Refining an antibody against a Vibrio N-acetyltransferase

The starting design was an antibody Fv, made of heavy-chain (HC) and light-chain (LC) variable domains, modelled against a mixed helix, strand and loop surface of a Vibrio N-acetyltransferase. Every structure and binding effect described here was predicted by computation, not measured.

Target sequence, possibly one domain of the protein: MSKTEAENRLTWGEIVNQRIDIRMSCSEDAYDIWQLMCEHADYEGHTLVVSGQLQTLQNQTYPAAIWVVEIDGSIVGYMSLIKQFSTWDMNHYLYLDCLYLRLEVRGKGLGKAMLMKASEFAQERSLSEIQWQTPTSNTNAIGFYHRLGAIDKEKQRFFWNHNEFN

Starting design: VH: EVQLVESGGGLVKPGGSLRLSCAASGFAFEYYAMHWVRQAPGKGLEWVSSILRVSTYVYYADSVKGRFTISRDNSGNSLFLQMNSLRVEDTAVYYCARLGSGSYLSPSPDNFGNWGQGTLVTVSS VL: QSVLTQTPSASGTPGQRVTISCSGSRSNVAHSYVYWFQQFPGAAPQLLIYRNSNRASGVPARFSGSKSDTSASLAISGLRSEDEAHYYCAAVDANVDGWVFGGGTKVTVL

A model of the two together, with the target as the first chain:
Amino acid sequence: MSKTEAENRLTWGEIVNQRIDIRMSCSEDAYDIWQLMCEHADYEGHTLVVSGQLQTLQNQTYPAAIWVVEIDGSIVGYMSLIKQFSTWDMNHYLYLDCLYLRLEVRGKGLGKAMLMKASEFAQERSLSEIQWQTPTSNTNAIGFYHRLGAIDKEKQRFFWNHNEFN
Amino acid sequence: EVQLVESGGGLVKPGGSLRLSCAASGFAFEYYAMHWVRQAPGKGLEWVSSILRVSTYVYYADSVKGRFTISRDNSGNSLFLQMNSLRVEDTAVYYCARLGSGSYLSPSPDNFGNWGQGTLVTVSS
Amino acid sequence: QSVLTQTPSASGTPGQRVTISCSGSRSNVAHSYVYWFQQFPGAAPQLLIYRNSNRASGVPARFSGSKSDTSASLAISGLRSEDEAHYYCAAVDANVDGWVFGGGTKVTVL
């Protein structure tokens, strides 16, 4: 893990003459992650209104692994990875819940590098598959995932506020 | 070079209003969260308000919540603070500041801790 | 009044080491980067230390920052007369969803 991470950092640092680190988050990243989450939600047409979110990020009391992209001390991207269970396979897989990069750092191979880190994270935990979803309107991301070799399957995602029906 | 220039301070009576402005230059203003920090005469620094890159995310100190409104104009590289229902305890020098994290567009030390010279607000009967 | 507690003053003779403390909590210093600002009389604050221990551009090596648990510290080794100023610690606080500052420490060079 550490050798591959070091190699990835040097390659990107050399290309842009900057120090790049794709790493697991620590509690001190909480404020930066929170700001990125606000930007990510806005990009998808939502507004985050949950109170106490920064505190949860600081305390790391969420059931996920959050990774960050750091360039010269600035956190410019994040991804969240959730260990999930497949009933049919009777085994676990990695679910990529969020992946976001600020606009100014896109198109530099960082998205691919983040997915490679997710792959390493999954391999270290004997998880053979990574799954995620993206809005059908996000044609740029879909194109990127297809070029990576990912295969999409169409499904409908339902949201049911079951406590509100009478 | 990063520059932040505040204006709009002055003398006002309790219950009055003022609008502060901060003109930013030397950096890509739209990529940074921006802040107002105040300093009462002879006192320490007090955070007042923050606005994120996405301008709908605004935050206020409890002491000003409901009375002050932060906003930004990214095309005009400007930060604003509308101060209503002013009180004597709001008397301070008001600083425009770029604190903490932001874009990677400049070297790391240059991404933090830039302050303007401040504008004085005096609230007095 | 201040959320972060700083010693109000510190003093030393030229060449001495002066240490300034900054006491916070789990909602700020323990889980947020600590910043230090230097303020000369009549001037705006200037960044001194960012992200706990990194010196801002142009800051002499005699300034150092550190953090342990809920406390942060600024040390000035080899004190000089030009170091006479107010020093403030700052961090993001998760209960405030914003920044908090220490009350400031006046450093006097004797």

Numbering is sequential along each chain, and residues without an HC or LC label belong to the target. The second HC binding loop, CDR-H2, lay along the helix bearing Trp34, Cys38 and Glu39, while CDR-H3 reached Gln18, Ile71 and Glu104. The LC covered Glu28, Tyr31 and the helix bearing Leu54 and Gln58. Each step made two changes to the running best, initially this design, and was compared with it.

Step 1 changed HC tyrosine 57 to tryptophan and LC aspartate 97 to asparagine, for a large predicted loss of binding. In CDR-H2, HC Tyr57 had rested against Cys38 and Thr47 and hydrogen-bonded to the Leu48 backbone; in CDR-L3, LC Asp97 had touched Trp34. The variant could not be placed reliably, leaving its contacts unknown. Tryptophan is bulkier and lacks tyrosine's hydroxyl, which may have mattered.

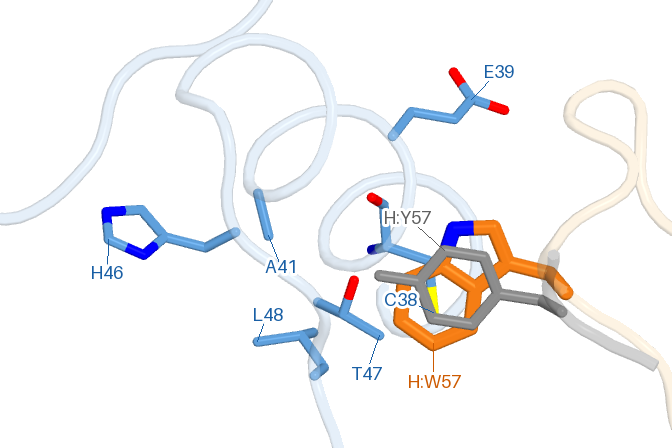
HC tyrosine 57 to tryptophan, overlaid on the earlier pose near Cys38, Thr47 and Leu48, with the old side chain gray, the new one orange and target residues blue. Here and below, any dashes link polar atoms that lie close in one sampled model; some don't hold up in repeat predictions, and the text doesn't count them.

Step 2, HC threonine 56 to serine with LC aspartate 97 to leucine, was predicted to improve binding. HC position 56 made no lasting contact either way. LC Leu97 met Leu54 instead of Trp34, plausibly suiting this hydrophobic patch better than a charged group had. HC Leu52 gained Trp34, and HC Tyr104 added contact with Ser74 and a hydrogen bond to Glu104, although HC Ser101 lost its bond to Asp32. Both changes entered the running best.

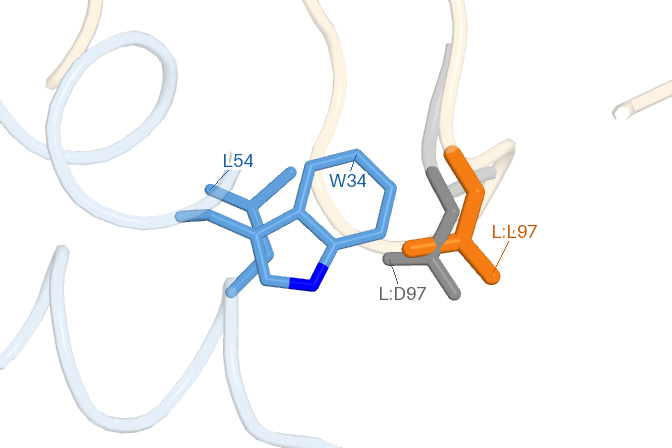
LC aspartate 97 to leucine, with Trp34 and Leu54.

In step 3, HC tyrosine 59 to glutamine and LC tyrosine 33 to asparagine were predicted to impair binding severely. The rings had lain against Trp34 and Glu28, respectively. No dependable pose emerged, perhaps because small amides cannot cover the same surface as aromatic rings.

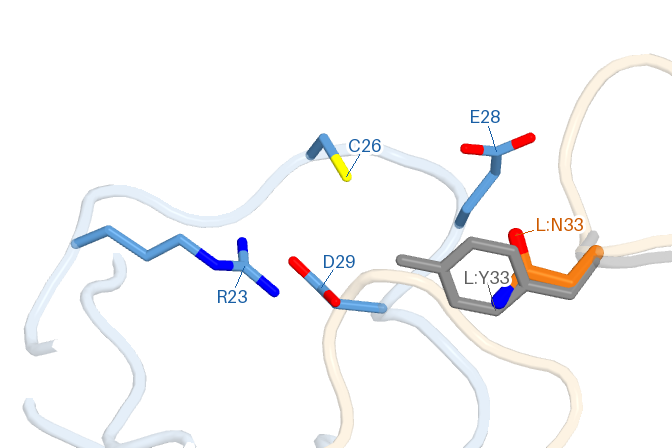
LC tyrosine 33 to asparagine, overlaid on the earlier pose near Glu28 and Asp29.

Step 4 combined HC proline 107 to aspartate with LC aspartate 93 to glutamate, and the variant was predicted to bind far worse. The original residues had only grazed Asp72 and Leu54, respectively, so their contacts explained little, and the new placement was uncertain. Losing proline may have loosened CDR-H3, or the added acid may have been repelled by Asp72.

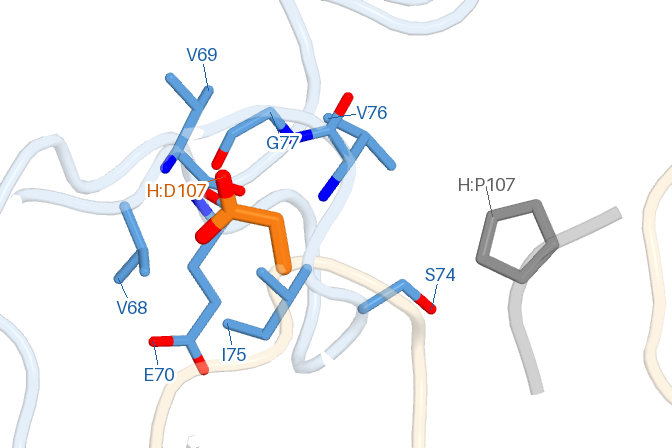
HC proline 107 to aspartate, overlaid on the earlier pose near Glu70, Ser74 and Val76.

A large predicted loss followed HC tyrosine 57 to threonine and HC leucine 105 to tryptophan in step 5. The model could not settle on a complex. Threonine was probably too short to replace the contacts of HC Tyr57 with Cys38, Thr47 and Leu48. HC Leu105 had no persistent contact, but a large ring there might have crowded CDR-H3.

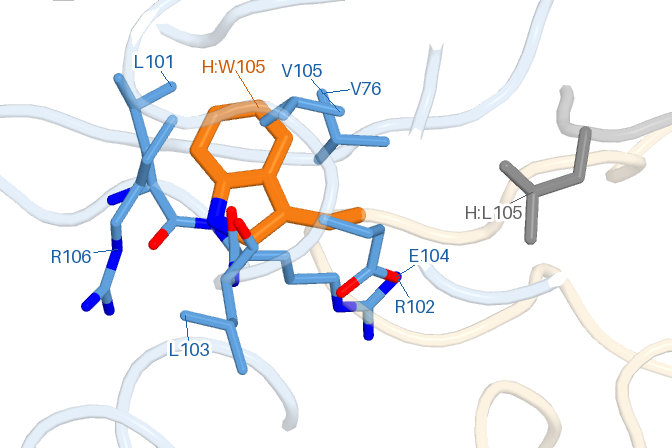
HC leucine 105 to tryptophan, overlaid on the earlier pose near Arg102, Glu104 and Val105.

Step 6 changed HC tyrosine 31 to threonine and LC aspartate 93 to glutamate, which was predicted to diminish binding sharply, with no trustworthy pose. It removed the CDR-H1 ring that had leaned on Glu104. LC Glu93 had now appeared in two heavy losses, suggesting that even this conservative change might disturb CDR-L3, though its partners could have caused both.

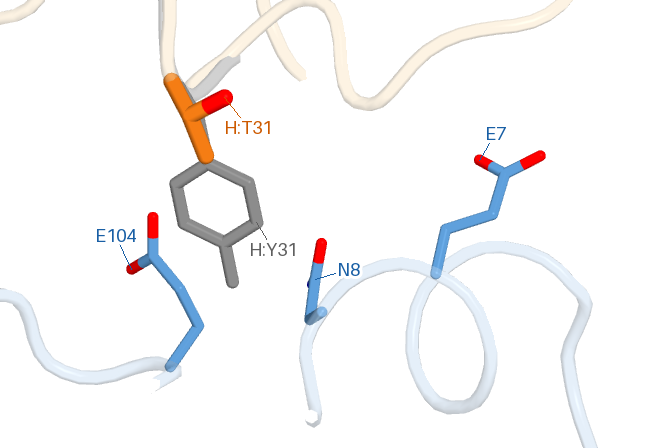
HC tyrosine 31 to threonine, overlaid on the earlier pose near Glu7, Asn8 and Glu104.

With HC valine 54 to lysine and LC histidine 31 to leucine, step 7 was predicted to bind worse. HC Lys54 touched Glu39 and Asp42 as valine had, but formed no salt bridge to offset the likely cost of burying its charge. LC Leu31 stayed against Ser27 and Gln58 but could not make histidine's hydrogen bond to Ser27. HC Leu52 also lost Trp34. New contacts elsewhere, including a bond from LC Arg26 to Asn59, apparently did not compensate.

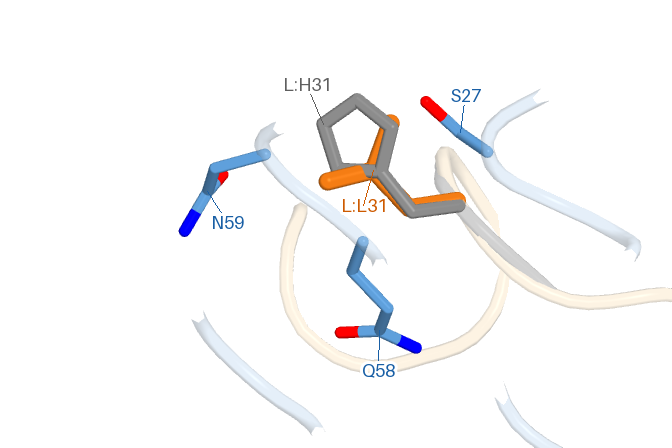
LC histidine 31 to leucine, with Ser27, Gln58 and Asn59.

Step 8 paired HC phenylalanine 112 to histidine with LC serine 32 to threonine and gave a predicted loss. HC Phe112 had sat against Gly73, which histidine only brushed. LC Thr32 skimmed Glu28 and Gln58 without serine's hydrogen bond to Gln58. The LC Ser27 backbone also lost its bond to Gln58, and HC Leu52 lost Trp34. Threonine's extra methyl group may have unsettled a closely fitted polar network.

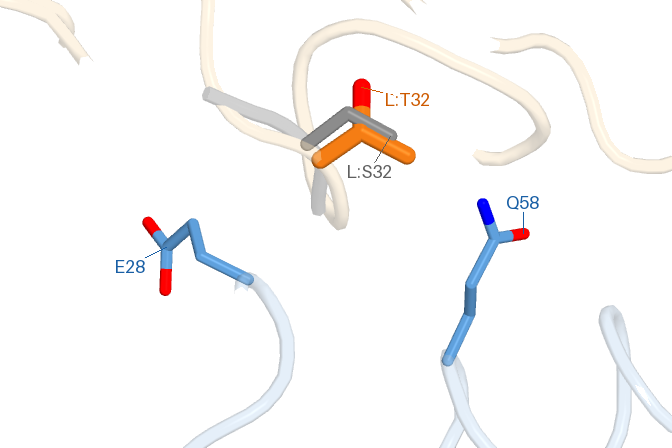
LC serine 32 to threonine, with Glu28 and Gln58.

In step 9, HC tyrosine 104 to serine and HC leucine 105 to asparagine were predicted to impair binding greatly. HC Tyr104 had nestled among Ile71, Ser74, Val76, Glu104 and Val105, hydrogen-bonding to Glu104 and, through its backbone, to Gln18. The variant had no reliable placement. Serine would probably leave that pocket largely empty, though the neighbouring change may have contributed.

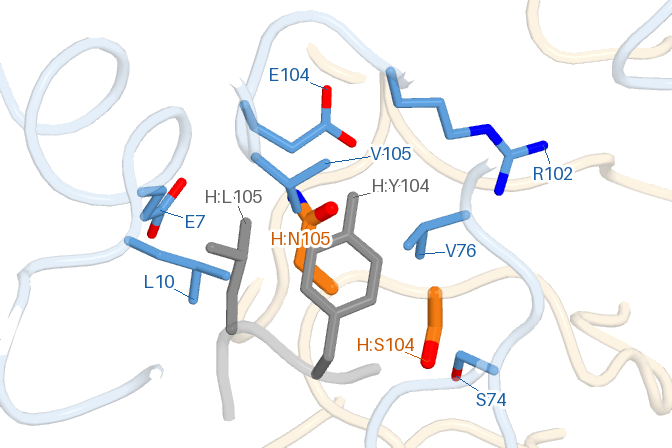
HC tyrosine 104 to serine and HC leucine 105 to asparagine, overlaid on the earlier pose near Val76, Glu104 and Val105.

Step 10 changed LC valine 92 to proline and LC valine 96 to threonine, for a predicted gain. LC Pro92 kept valine's contact with Tyr31, and LC position 96 remained without a stable partner. Elsewhere, HC Pro107 reached Gln18, LC Tyr33 hydrogen-bonded to Asp29, and the LC Ala94 backbone bonded to Gln55. Proline restricts the backbone, so a better-set CDR-L3 was one possible explanation. Both changes joined the running best.

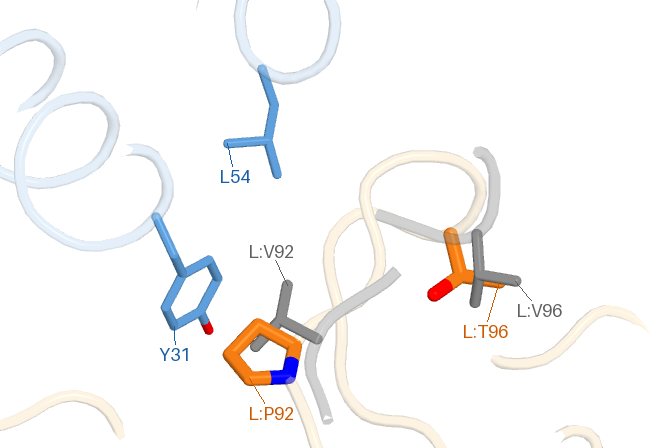
LC valine 92 to proline and LC valine 96 to threonine, with Tyr31 and Leu54.

HC alanine 28 to serine and HC aspartate 110 to asparagine left predicted binding about the same in step 11. Neither position, in CDR-H1 and CDR-H3 respectively, engaged the target consistently before or after. LC Asn95 lost a hydrogen bond to Gln55, and the pair was not kept.

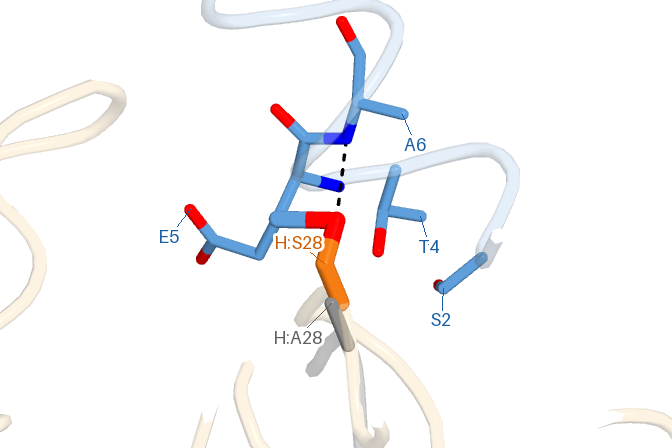
HC alanine 28 to serine, with Ser2, Thr4, Glu5 and Ala6.

Step 12 joined HC phenylalanine 29 to isoleucine with HC aspartate 110 to asparagine, and was predicted to boost binding. The contacts did not explain this: neither position held the target before or after, while HC Leu52 lost Cys38 and HC Pro107 lost Gln18. Comparison with step 11 hinted at HC Ile29, perhaps through the internal packing of CDR-H1, but neither change was tested alone. This variant became the running best.

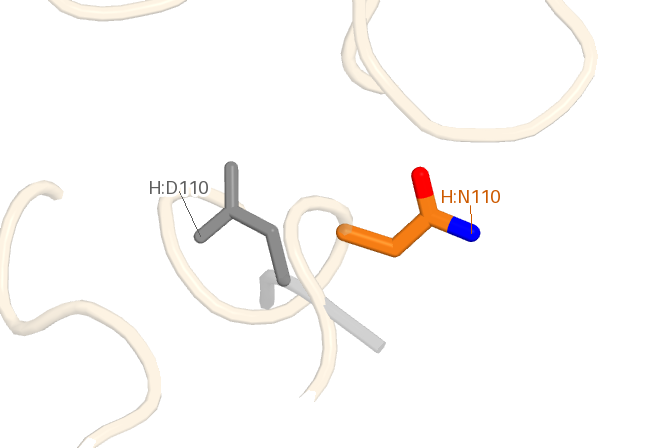
HC aspartate 110 to asparagine, with no target residue close enough to draw.

For step 13, HC tyrosine 57 to arginine and HC tyrosine 59 to leucine brought a large predicted loss. HC Arg57 retained Cys38 and the Leu48 backbone bond and added a salt bridge to Asp42, but gave up Thr47. HC Leu59 left Trp34 and only grazed Tyr31, while LC Trp99 lost its contact and hydrogen bond with Tyr31. The salt bridge seemingly could not make up for the lost aromatic packing.

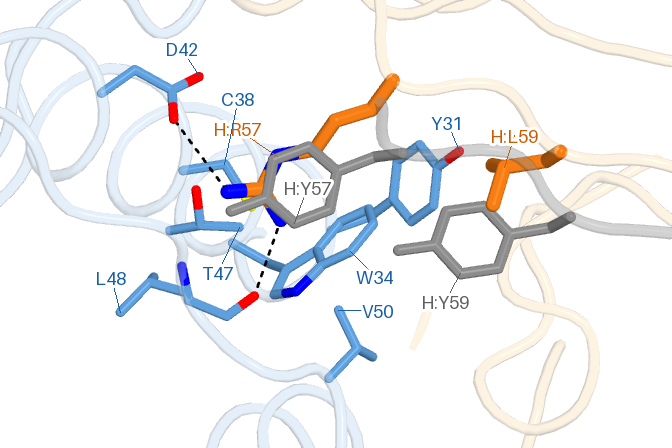
HC tyrosine 57 to arginine and HC tyrosine 59 to leucine, with Tyr31, Trp34, Cys38, Asp42, Thr47 and Leu48.

Step 14, HC arginine 53 to proline with LC tryptophan 99 to leucine, was predicted to bind much worse. HC Arg53 had lain against Glu39 and Arg102 and, despite the latter's like charge, formed a salt bridge with Glu104. LC Trp99 had both touched and hydrogen-bonded to Tyr31. No convincing pose was found; neither replacement side chain could have supplied those polar interactions.

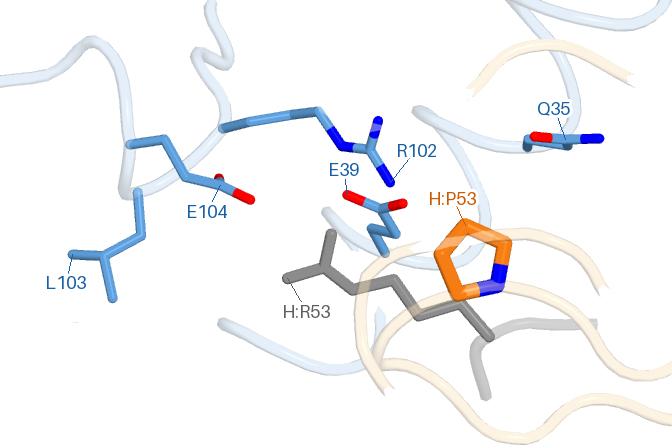
HC arginine 53 to proline, with Glu39, Arg102 and Glu104.

Step 15 changed HC leucine 52 to arginine and HC tyrosine 57 to tryptophan, and predicted binding fell steeply, leaving the pose unresolved. HC Leu52 had fitted against Trp34 and Gln35, where a long, charged side chain might be hard to accommodate. As in step 1, tryptophan also removed the ring and hydroxyl that had lain near Cys38, Thr47 and Leu48.

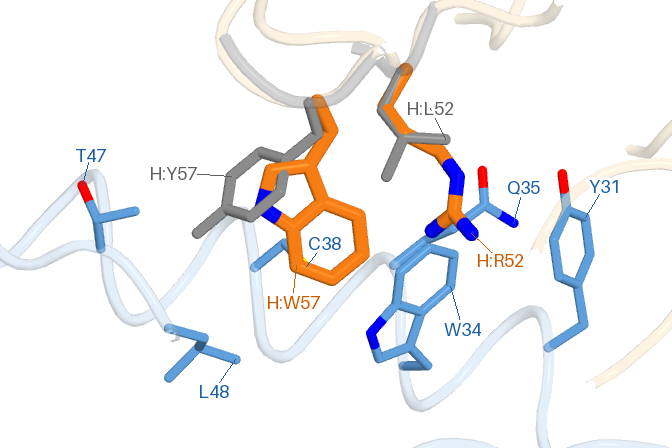
HC leucine 52 to arginine and HC tyrosine 57 to tryptophan, overlaid on the earlier pose near Trp34, Gln35, Cys38 and Thr47.

In step 16, HC tyrosine 104 to arginine and LC leucine 97 to arginine were predicted to diminish binding drastically. HC Tyr104 had filled the pocket by Ile71, Val76 and Val105, and LC Leu97 by now touched both Trp34 and Leu54. The new arrangement was uncertain, but both changes would have put charge against largely nonpolar surfaces.

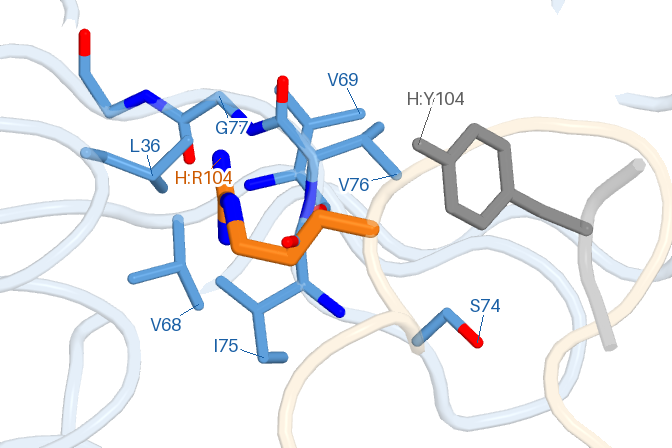
HC tyrosine 104 to arginine, overlaid on the earlier pose near Val68, Ser74 and Val76.

Step 17 changed LC proline 92 to lysine and LC alanine 94 to tryptophan, giving a large predicted loss. These compact CDR-L3 residues had fitted against Tyr31 and against Leu54 and Gln55, respectively. The variant could not be positioned with confidence, possibly because there was no room for larger side chains.

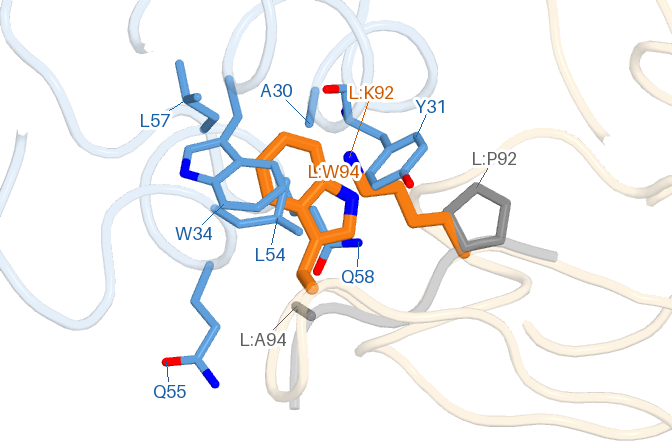
LC proline 92 to lysine and LC alanine 94 to tryptophan, overlaid on the earlier pose near Tyr31, Leu54 and Gln55.

The best design overall came from step 12 and carried HC Ile29, Ser56 and Asn110 with LC Pro92, Thr96 and Leu97. It was predicted to bind far better than the start, with a confidently modelled interface.

Final design: VH: EVQLVESGGGLVKPGGSLRLSCAASGFAIEYYAMHWVRQAPGKGLEWVSSILRVSSYVYYADSVKGRFTISRDNSGNSLFLQMNSLRVEDTAVYYCARLGSGSYLSPSPNNFGNWGQGTLVTVSS VL: QSVLTQTPSASGTPGQRVTISCSGSRSNVAHSYVYWFQQFPGAAPQLLIYRNSNRASGVPARFSGSKSDTSASLAISGLRSEDEAHYYCAAPDANTLGWVFGGGTKVTVL

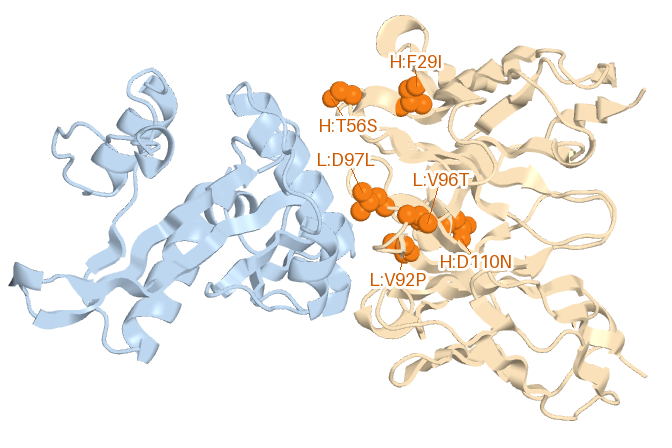
The whole final complex, with the target pale blue, the binder pale orange and side chains that differ from the start as orange spheres.

Because changes came in pairs, the preferences at individual positions remain inferences. The predictions favored an aromatic core: HC Tyr104 in the pocket by Ile71, Val76 and Val105, HC Tyr57 by Cys38 and Thr47, HC Tyr59 against Trp34, and LC Trp99 against Tyr31, flanked by HC Tyr31, HC Phe112 and LC Tyr33. Around Tyr31, Trp34 and Leu54, they favored leucine at HC 52 and LC 97 and compact residues at LC 92 and 94.

The polar edges appeared to need well-placed partners: LC His31 for Ser27, LC Ser32 for Gln58, and HC Arg53 for Glu104. Salt bridges from LC Arg51 to Glu70 and LC Lys67 to Glu28 were present at both start and finish, though never tested. The predictions argued against replacing the contacting tyrosines, crowding CDR-L3, or adding positive charge merely because acidic residues lay nearby. They favored keeping the aromatic and hydrogen-bonding contacts while adjusting the loop residues around them.